Side-chain changes in a minibinder against a Ferrimonas DUF2057 protein

The target is a DUF2057 domain-containing protein from Ferrimonas, or possibly one domain of it. The site spans several strands, their neighboring loops and a helical stretch near the C-terminus.

Target sequence: MRKLPLATLAAALVLSATASATSLELPKGFYATDVNGQPVSAHATTLELDAGKQVVTLRYANPYIGQRNLHETVVSKPIYVVFTTDGQSNYNLNADIPYHLKDAKAFAKKPKFTIQQDDQQIAYQAYIGNGAVTALLAD

Starting binder, 72 residues in three helices: MDKNDKFRLMFAIFANMRREYKDDLEALKIIRYLVYEVYEKMKKEPGVEPALLKMFNQLYNDFVRDVAELKQ

A model of the two together, with the target as the first chain:
């Protein structure tokens, strides 16, 4: 008679595992304009994603104070990030955000970042600027 | 990258360019032509996802509308 509770617990665990969603959290200085070509709020710091191959369009934009009180916002070209989600995990984009204007200008030309799932780095591809379409068309 | 992933990437780039160049008639005309050429290639390509093809068709129509509105 004590074997019935185990079957009930297994059914409950299966039901609990079916309600998952996936997301990407952005660090300060990065914002998204699109997910899979669909506009998103530039104020969103967490993006809702689907399972499978995702294309996230980002920009780096951060204000800096240079020498002699010069003020400048450093802005990257569009960054097209391509990666695969499992549809169930929450992902994080991480980068070492530059402190100084000179380093920020270099960073914006070639942004360096990682994408993590549960503290594990995952593979992705990144394309900087709209000129990436030219290479794709020449194929 | 497989062909559908390449087209997803192209779609994202064209979608962003549509907003970036929303007030540039000559740029929009060029991009409209490029979107059309990609869409026509996709129709002939085996294994293209139907949903992705539909997305490109709609994007082309969006560029057609944008160009028409700026010509006025």

All structures and shifts in binding described here are predictions, not measurements. Each mutant is built on and compared with the reference, meaning the best design so far, initially the starting binder.

The first mutant, D5E+L9V+A12N+K41A, has much lower predicted affinity. In the reference, binder D5 pairs with target K53, L9 lies against target Y80, Y127 and L136, and A12 meets target V55. The mutant cannot be placed reliably. Shrinking L9 and making A12 polar could both weaken hydrophobic packing, but neither is tested alone.

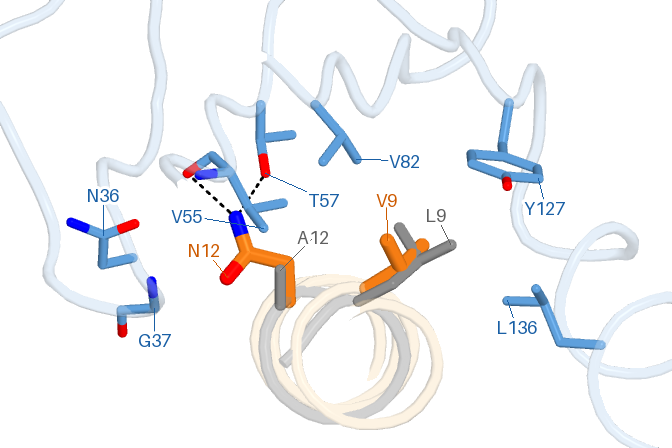
A12N and L9V near target V55, Y127 and L136, with old side chains gray, new ones orange and target residues blue. These views use one predicted model apiece and draw its polar contacts as dashes; the text goes by what most predictions agree on, which may be fewer bonds.

D5E+N16D is expected to reduce affinity sharply. Binder N16 rests on target T57 and hydrogen bonds to target Y80. Aspartate would put a charge there and remove a hydrogen bond donor, though without a dependable pose its effect cannot be separated from that of D5E.

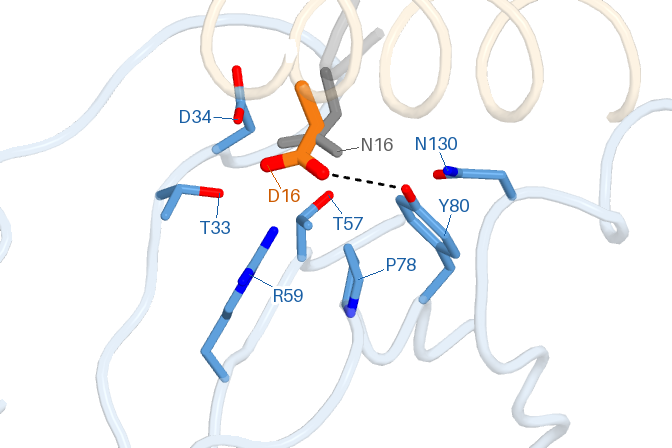
N16D among target D34, T57 and Y80.

With M1F+F14I+E20Y, predicted affinity is far lower. Binder position 1 moves from target Y127 to Q125, while I14 still meets target V133. Y20 loses the glutamate's hydrogen bond to target N130, and binder K6 loses its salt bridge to target D139. Extra packing on target V133 and L137 apparently fails to compensate.

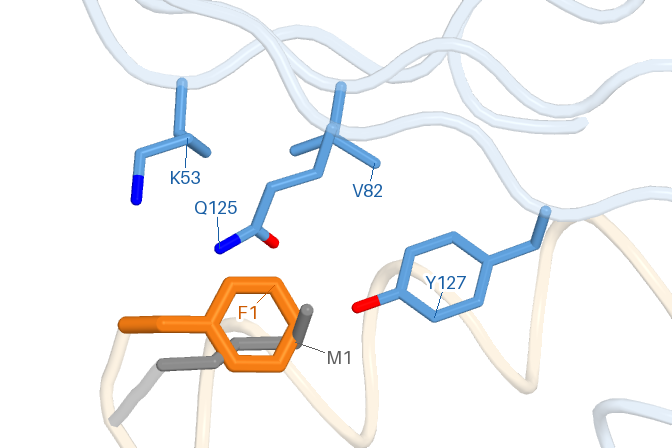
M1F beside target Q125 and Y127.

A12I+I13L+R19E+Y21F is expected to reduce affinity greatly, and no trustworthy pose emerges. Binder I13 normally fits among target Y80, N130, A132 and V133, where leucine's different branching may matter. R19E also replaces the salt bridge partner of target D34 with a like charge, another plausible cost.

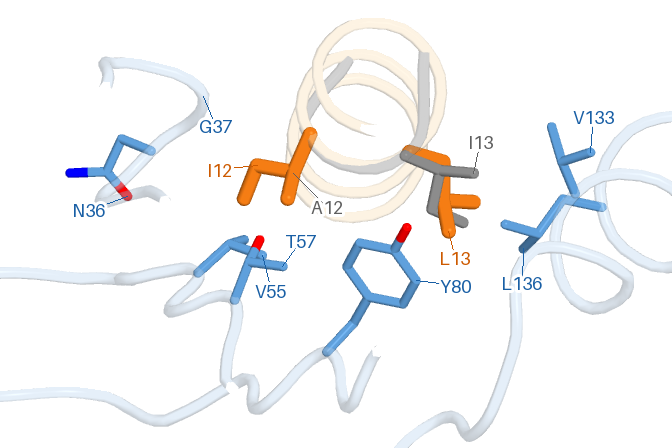
I13L and A12I, overlaid on the reference pose, near target V55, Y80 and V133.

For A15N+M17E+E20Q, predicted affinity is much lower. In the reference, binder A15 sits against target G37, while M17 and E20 both engage target N130. The mutant's placement is uncertain, so crowding at the glycine and disruption around the asparagine are only possibilities.

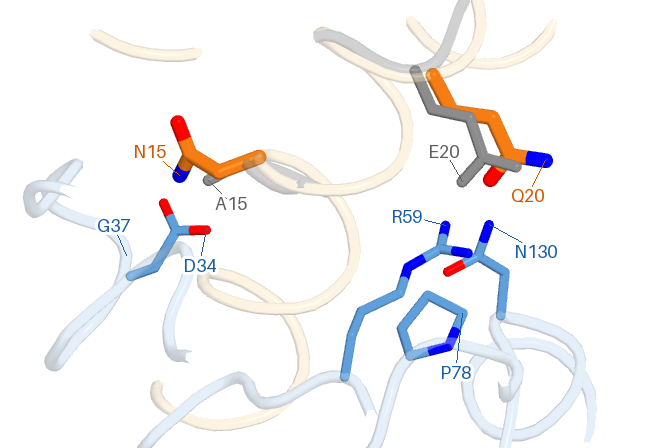
E20Q and A15N, overlaid on the reference pose, near target G37 and N130.

L9F+F14Y+K41R lowers predicted affinity. Binder F9 reaches further across the target strands, to V81, V82, Q125 and A126, but leaves target L136. Y14 keeps target V133, and R41 only grazes the target. Binder R8 now sits near the like-charged target K53, and A12 and A15 lose their packing, suggesting that the added bulk shifts the helix.

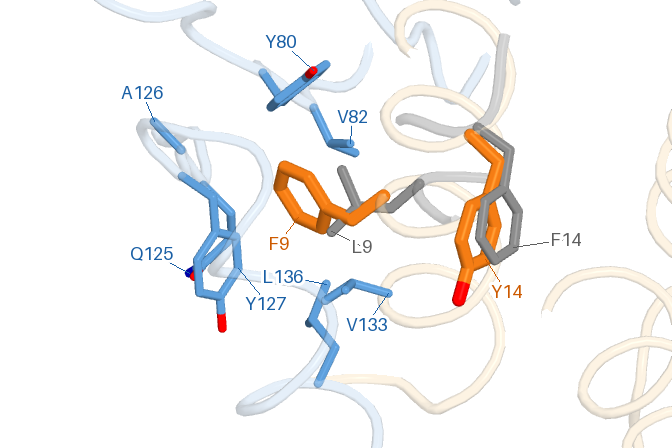
L9F and F14Y with target Y80, V82, Y127 and V133.

K6E+R19Y is expected to reduce affinity. Both changes remove salt bridges: binder E6 still touches target L136 but faces the negative target D139, and Y19 finds no lasting contact to replace target D34. These two target acids seem to prefer positive partners.

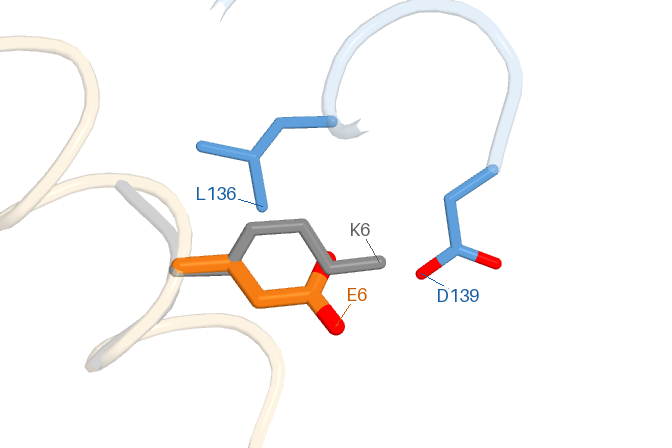
K6E beside target L136 and D139.

Predicted affinity is lower for K3V+M10L+P50E+N61E. Only binder position 10 is at the interface, where leucine extends the contact from target L136 to V133 and L137 as well. However, binder K6 loses its pairing with target D139, and I13 leaves target A132. Which change is responsible is unclear.

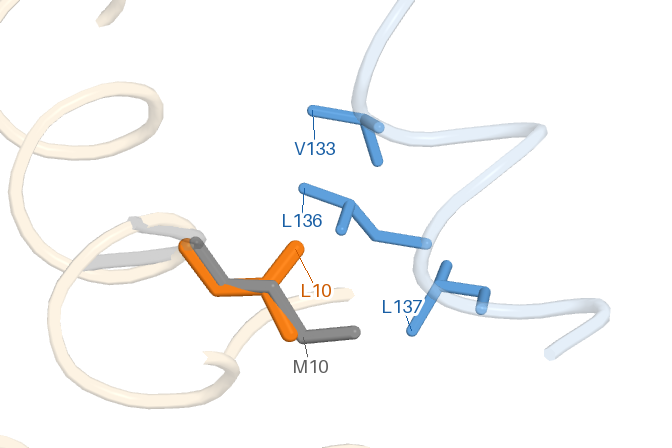
M10L against target V133, L136 and L137.

M10G+E20Q+L34Y+K41R is expected to reduce affinity. Binder G10 gives up most of the contact with target L136, and glycine tends to destabilize helices. Q20 no longer hydrogen bonds to target N130. Y34 gains packing on target L137 and R41 stays peripheral, which seems too little to offset those losses.

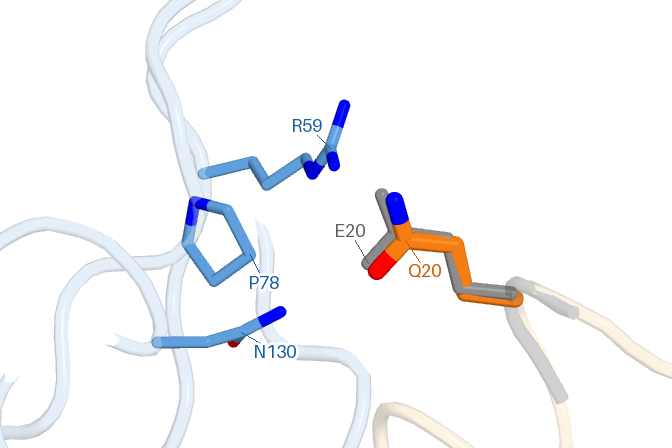
E20Q near target R59, P78 and N130.

With K6Y+A12I, predicted affinity is lower. Binder Y6 stays against target L136 but cannot form the salt bridge to target D139. Binder I12 reaches target N36 and G37 in addition to V55. Nearby contacts rearrange: binder L9 trades target Y80 for V55, F11 leaves target G37, and I13 leaves target N130, while N16 gains a hydrogen bond to target D34. The larger side chain at 12 may be nudging the helix out of its seat.

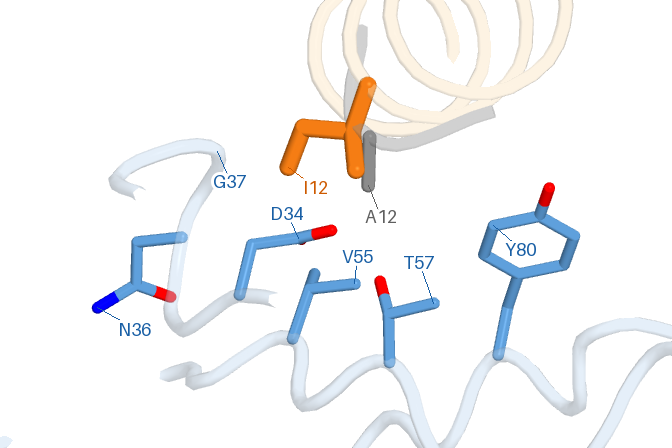
A12I beside target N36, G37 and V55.

N16Y+Q58R is expected to enhance affinity, and it becomes the reference. Binder Y16 keeps the asparagine's contacts with target T57 and Y80, adds target T33, R59 and P78, and hydrogen bonds to R59 in place of Y80. Binder M10 also picks up target L137. The ring probably covers surface that asparagine cannot reach. Binder R58, in the third helix, has no steady contact, although its contribution cannot be excluded.

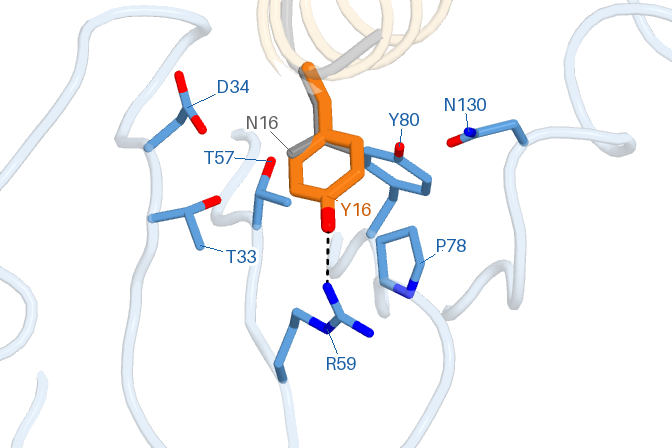
N16Y among target T33, T57, R59, P78 and Y80.

K41E+M55Q has lower predicted affinity than this new reference. Binder position 41 makes no lasting contact with either charge, and Q55 brushes target Q38 as well as the N36 that methionine skims. Binder M1 loses a contact with target Q125, but these small differences do not clearly explain the result.

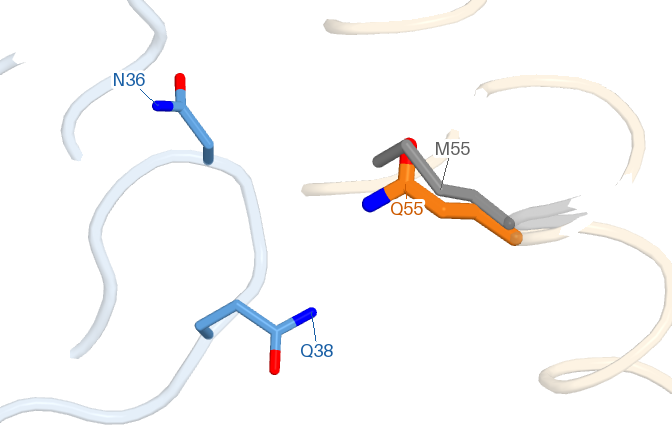
M55Q near target N36 and Q38.

R8K+L9M is expected to reduce affinity substantially, and the mutant has no reliable pose. In the reference, binder R8 only skims target K53 and V55, whereas L9 nestles among target Y80, V82, Y127 and L136. Both changes look conservative, but a flexible, unbranched methionine may fill that hydrophobic patch less well than leucine.

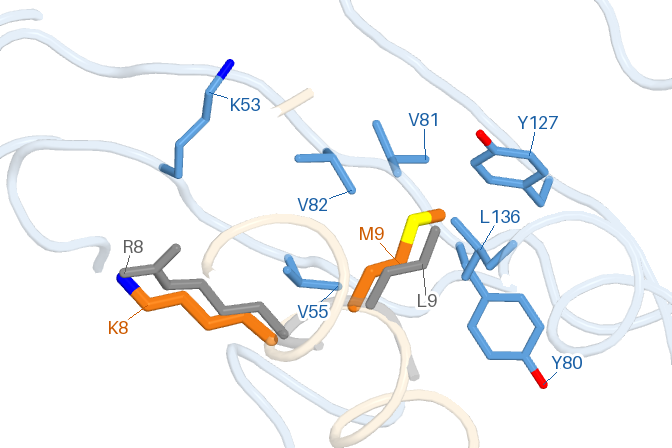
L9M and R8K near target K53, Y80, V82, Y127 and L136.

For M10L+A27K+M55Q+N61E, predicted affinity is higher, and all four changes join the reference. Binder L10 adds target V133 to the methionine's L136 and L137, a plausible gain on this hydrophobic helix face, though M1 leaves target Q125 and I13 leaves target A132. Binder Q55 stays marginal, and K27 and E61 make no lasting contact. M10L, N61E and M55Q all appear in earlier mutants with lower predicted affinity, so the background or the accompanying changes seem to matter, and leucine alone cannot take the credit.

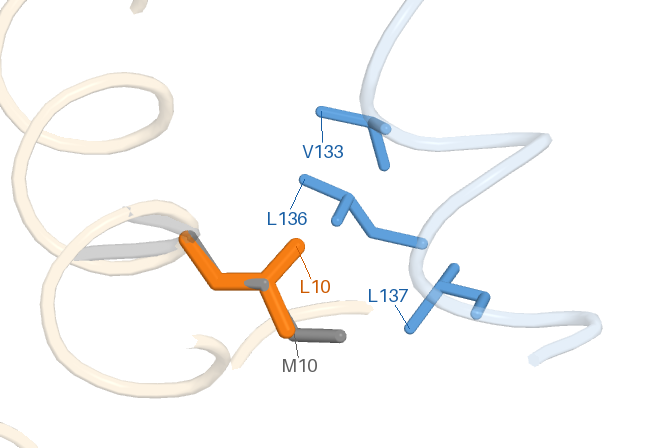
M10L facing target V133, L136 and L137.

R8V+L9V+R19K gives far lower predicted affinity, with the binder's placement left uncertain. Valine at 9 would have less reach toward target Y80, V82, Y127 and L136, and two adjacent valines may weaken the helix. Binder K19 keeps the positive charge but might not reproduce arginine's pairing with target D34.

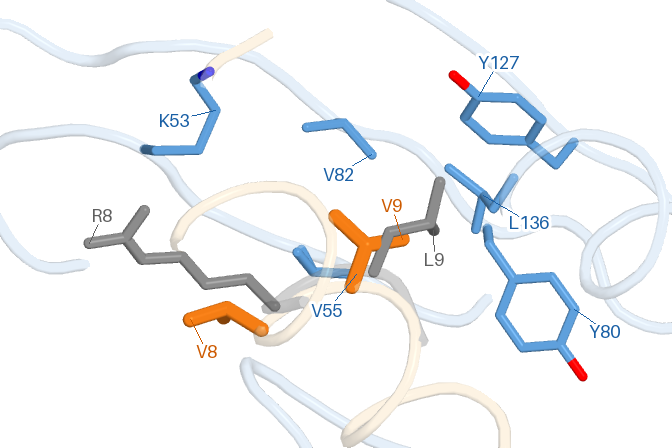
L9V and R8V near target K53, V55, Y80 and Y127.

K6I+Y16W is expected to reduce affinity markedly. Binder I6 retains target L136. W16 keeps target T57 and P78 but loses T33, Y80 and the hydrogen bond to R59. Binder L10 also leaves target L137, and binder Y21 replaces E20 in bonding to target N130. The site probably suits tyrosine's shape and hydroxyl better than a larger ring.

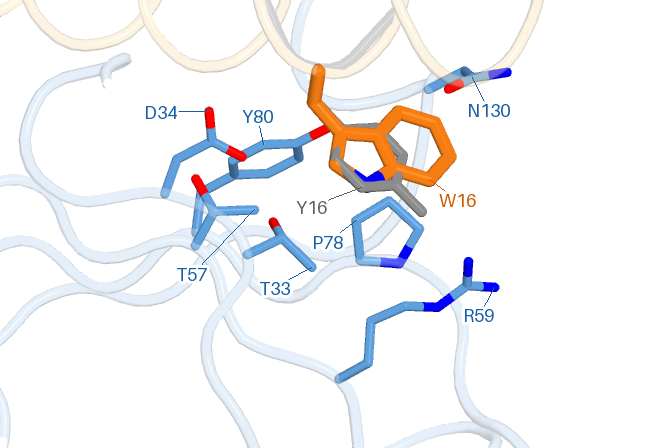
Y16W among target T33, T57, R59, P78 and Y80.

Predicted affinity is much lower with M1Y+L10F. Binder Y1 gives up the methionine's contact with target Y127. F10 meets the same target V133, L136 and L137 as leucine, but neighboring L9 loses target Y80. Either the detached N-terminus or crowding by the ring could contribute.

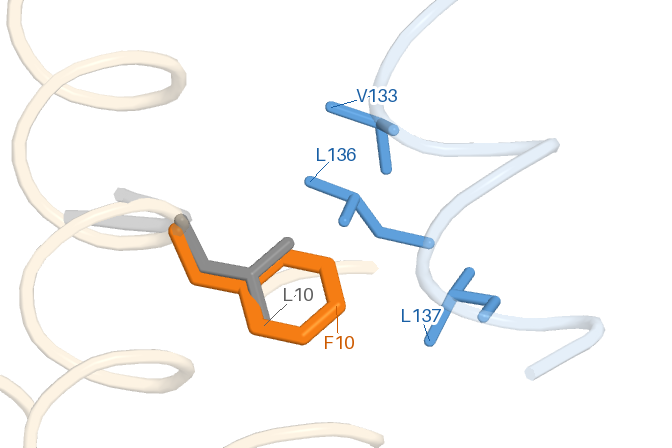
L10F against target V133, L136 and L137.

I30K+I31T+K41E is expected to enhance affinity, and it becomes the reference. All three positions lie in the binder's second helix, and none touches the target consistently before or after, so the contacts do not explain the gain. An effect on the binder's own fold or surface is possible. K41E also appears in an earlier mutant with lower predicted affinity, so it cannot be called favorable by itself.

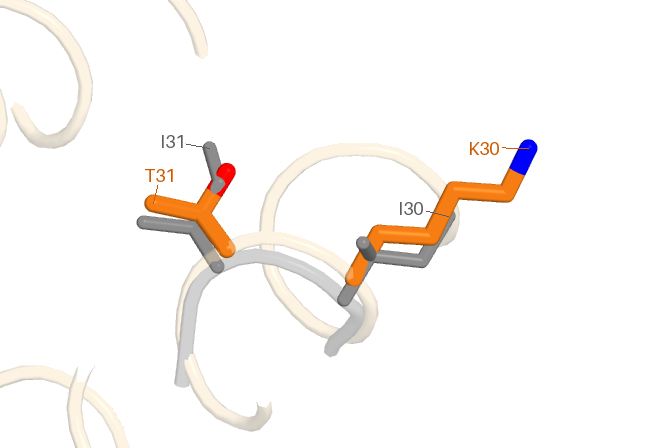
I30K and I31T, with no target residue close enough to be drawn.

This last reference is the best design overall, with far higher predicted affinity than the starting binder. It carries M10L+N16Y+A27K+I30K+I31T+K41E+M55Q+Q58R+N61E, and its interface is modelled with confidence.

Final binder: MDKNDKFRLLFAIFAYMRREYKDDLEKLKKTRYLVYEVYEEMKKEPGVEPALLKQFNRLYEDFVRDVAELKQ

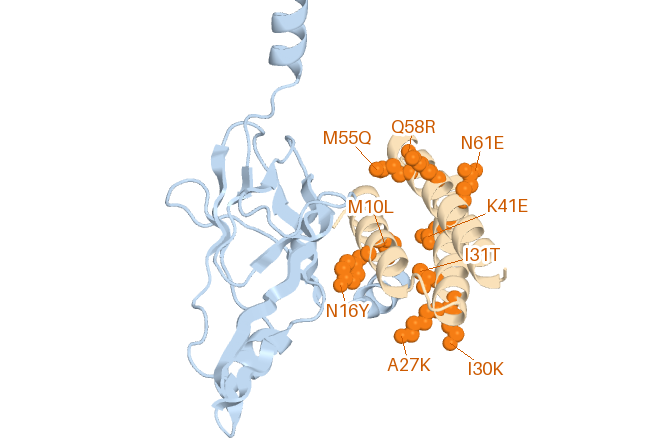
The final complex, with the target pale blue, the binder pale orange and side chains that differ from the start as orange spheres.

Against this target, the predictions favor an interface carried by the binder's first helix. Its hydrophobic center is L9 against target V82, Y127 and L136, L10 against target V133, L136 and L137, I13 against target Y80 and V133, and F14 against target V133. Alanines at binder 12 and 15 seem to let the helix lie close to target V55 and G37, with F11 also meeting G37. Tyrosine is the preferred residue tried at 16, covering target T33, T57, P78 and Y80 and hydrogen bonding to R59.

Around that center, the predictions favor complementary charges: binder D5 for target K53, K6 for target D139, and R19 for target D34. Binder M17 and E20 engage target N130, and M1 rests on target Y127. They disfavor mutants that replace M1, L9 or E20, enlarge A12 or A15, reverse the charge at 6 or 19, put glycine or phenylalanine at 10, or put aspartate or tryptophan at 16. Since every mutant combines several changes, each of these single-position preferences remains an inference.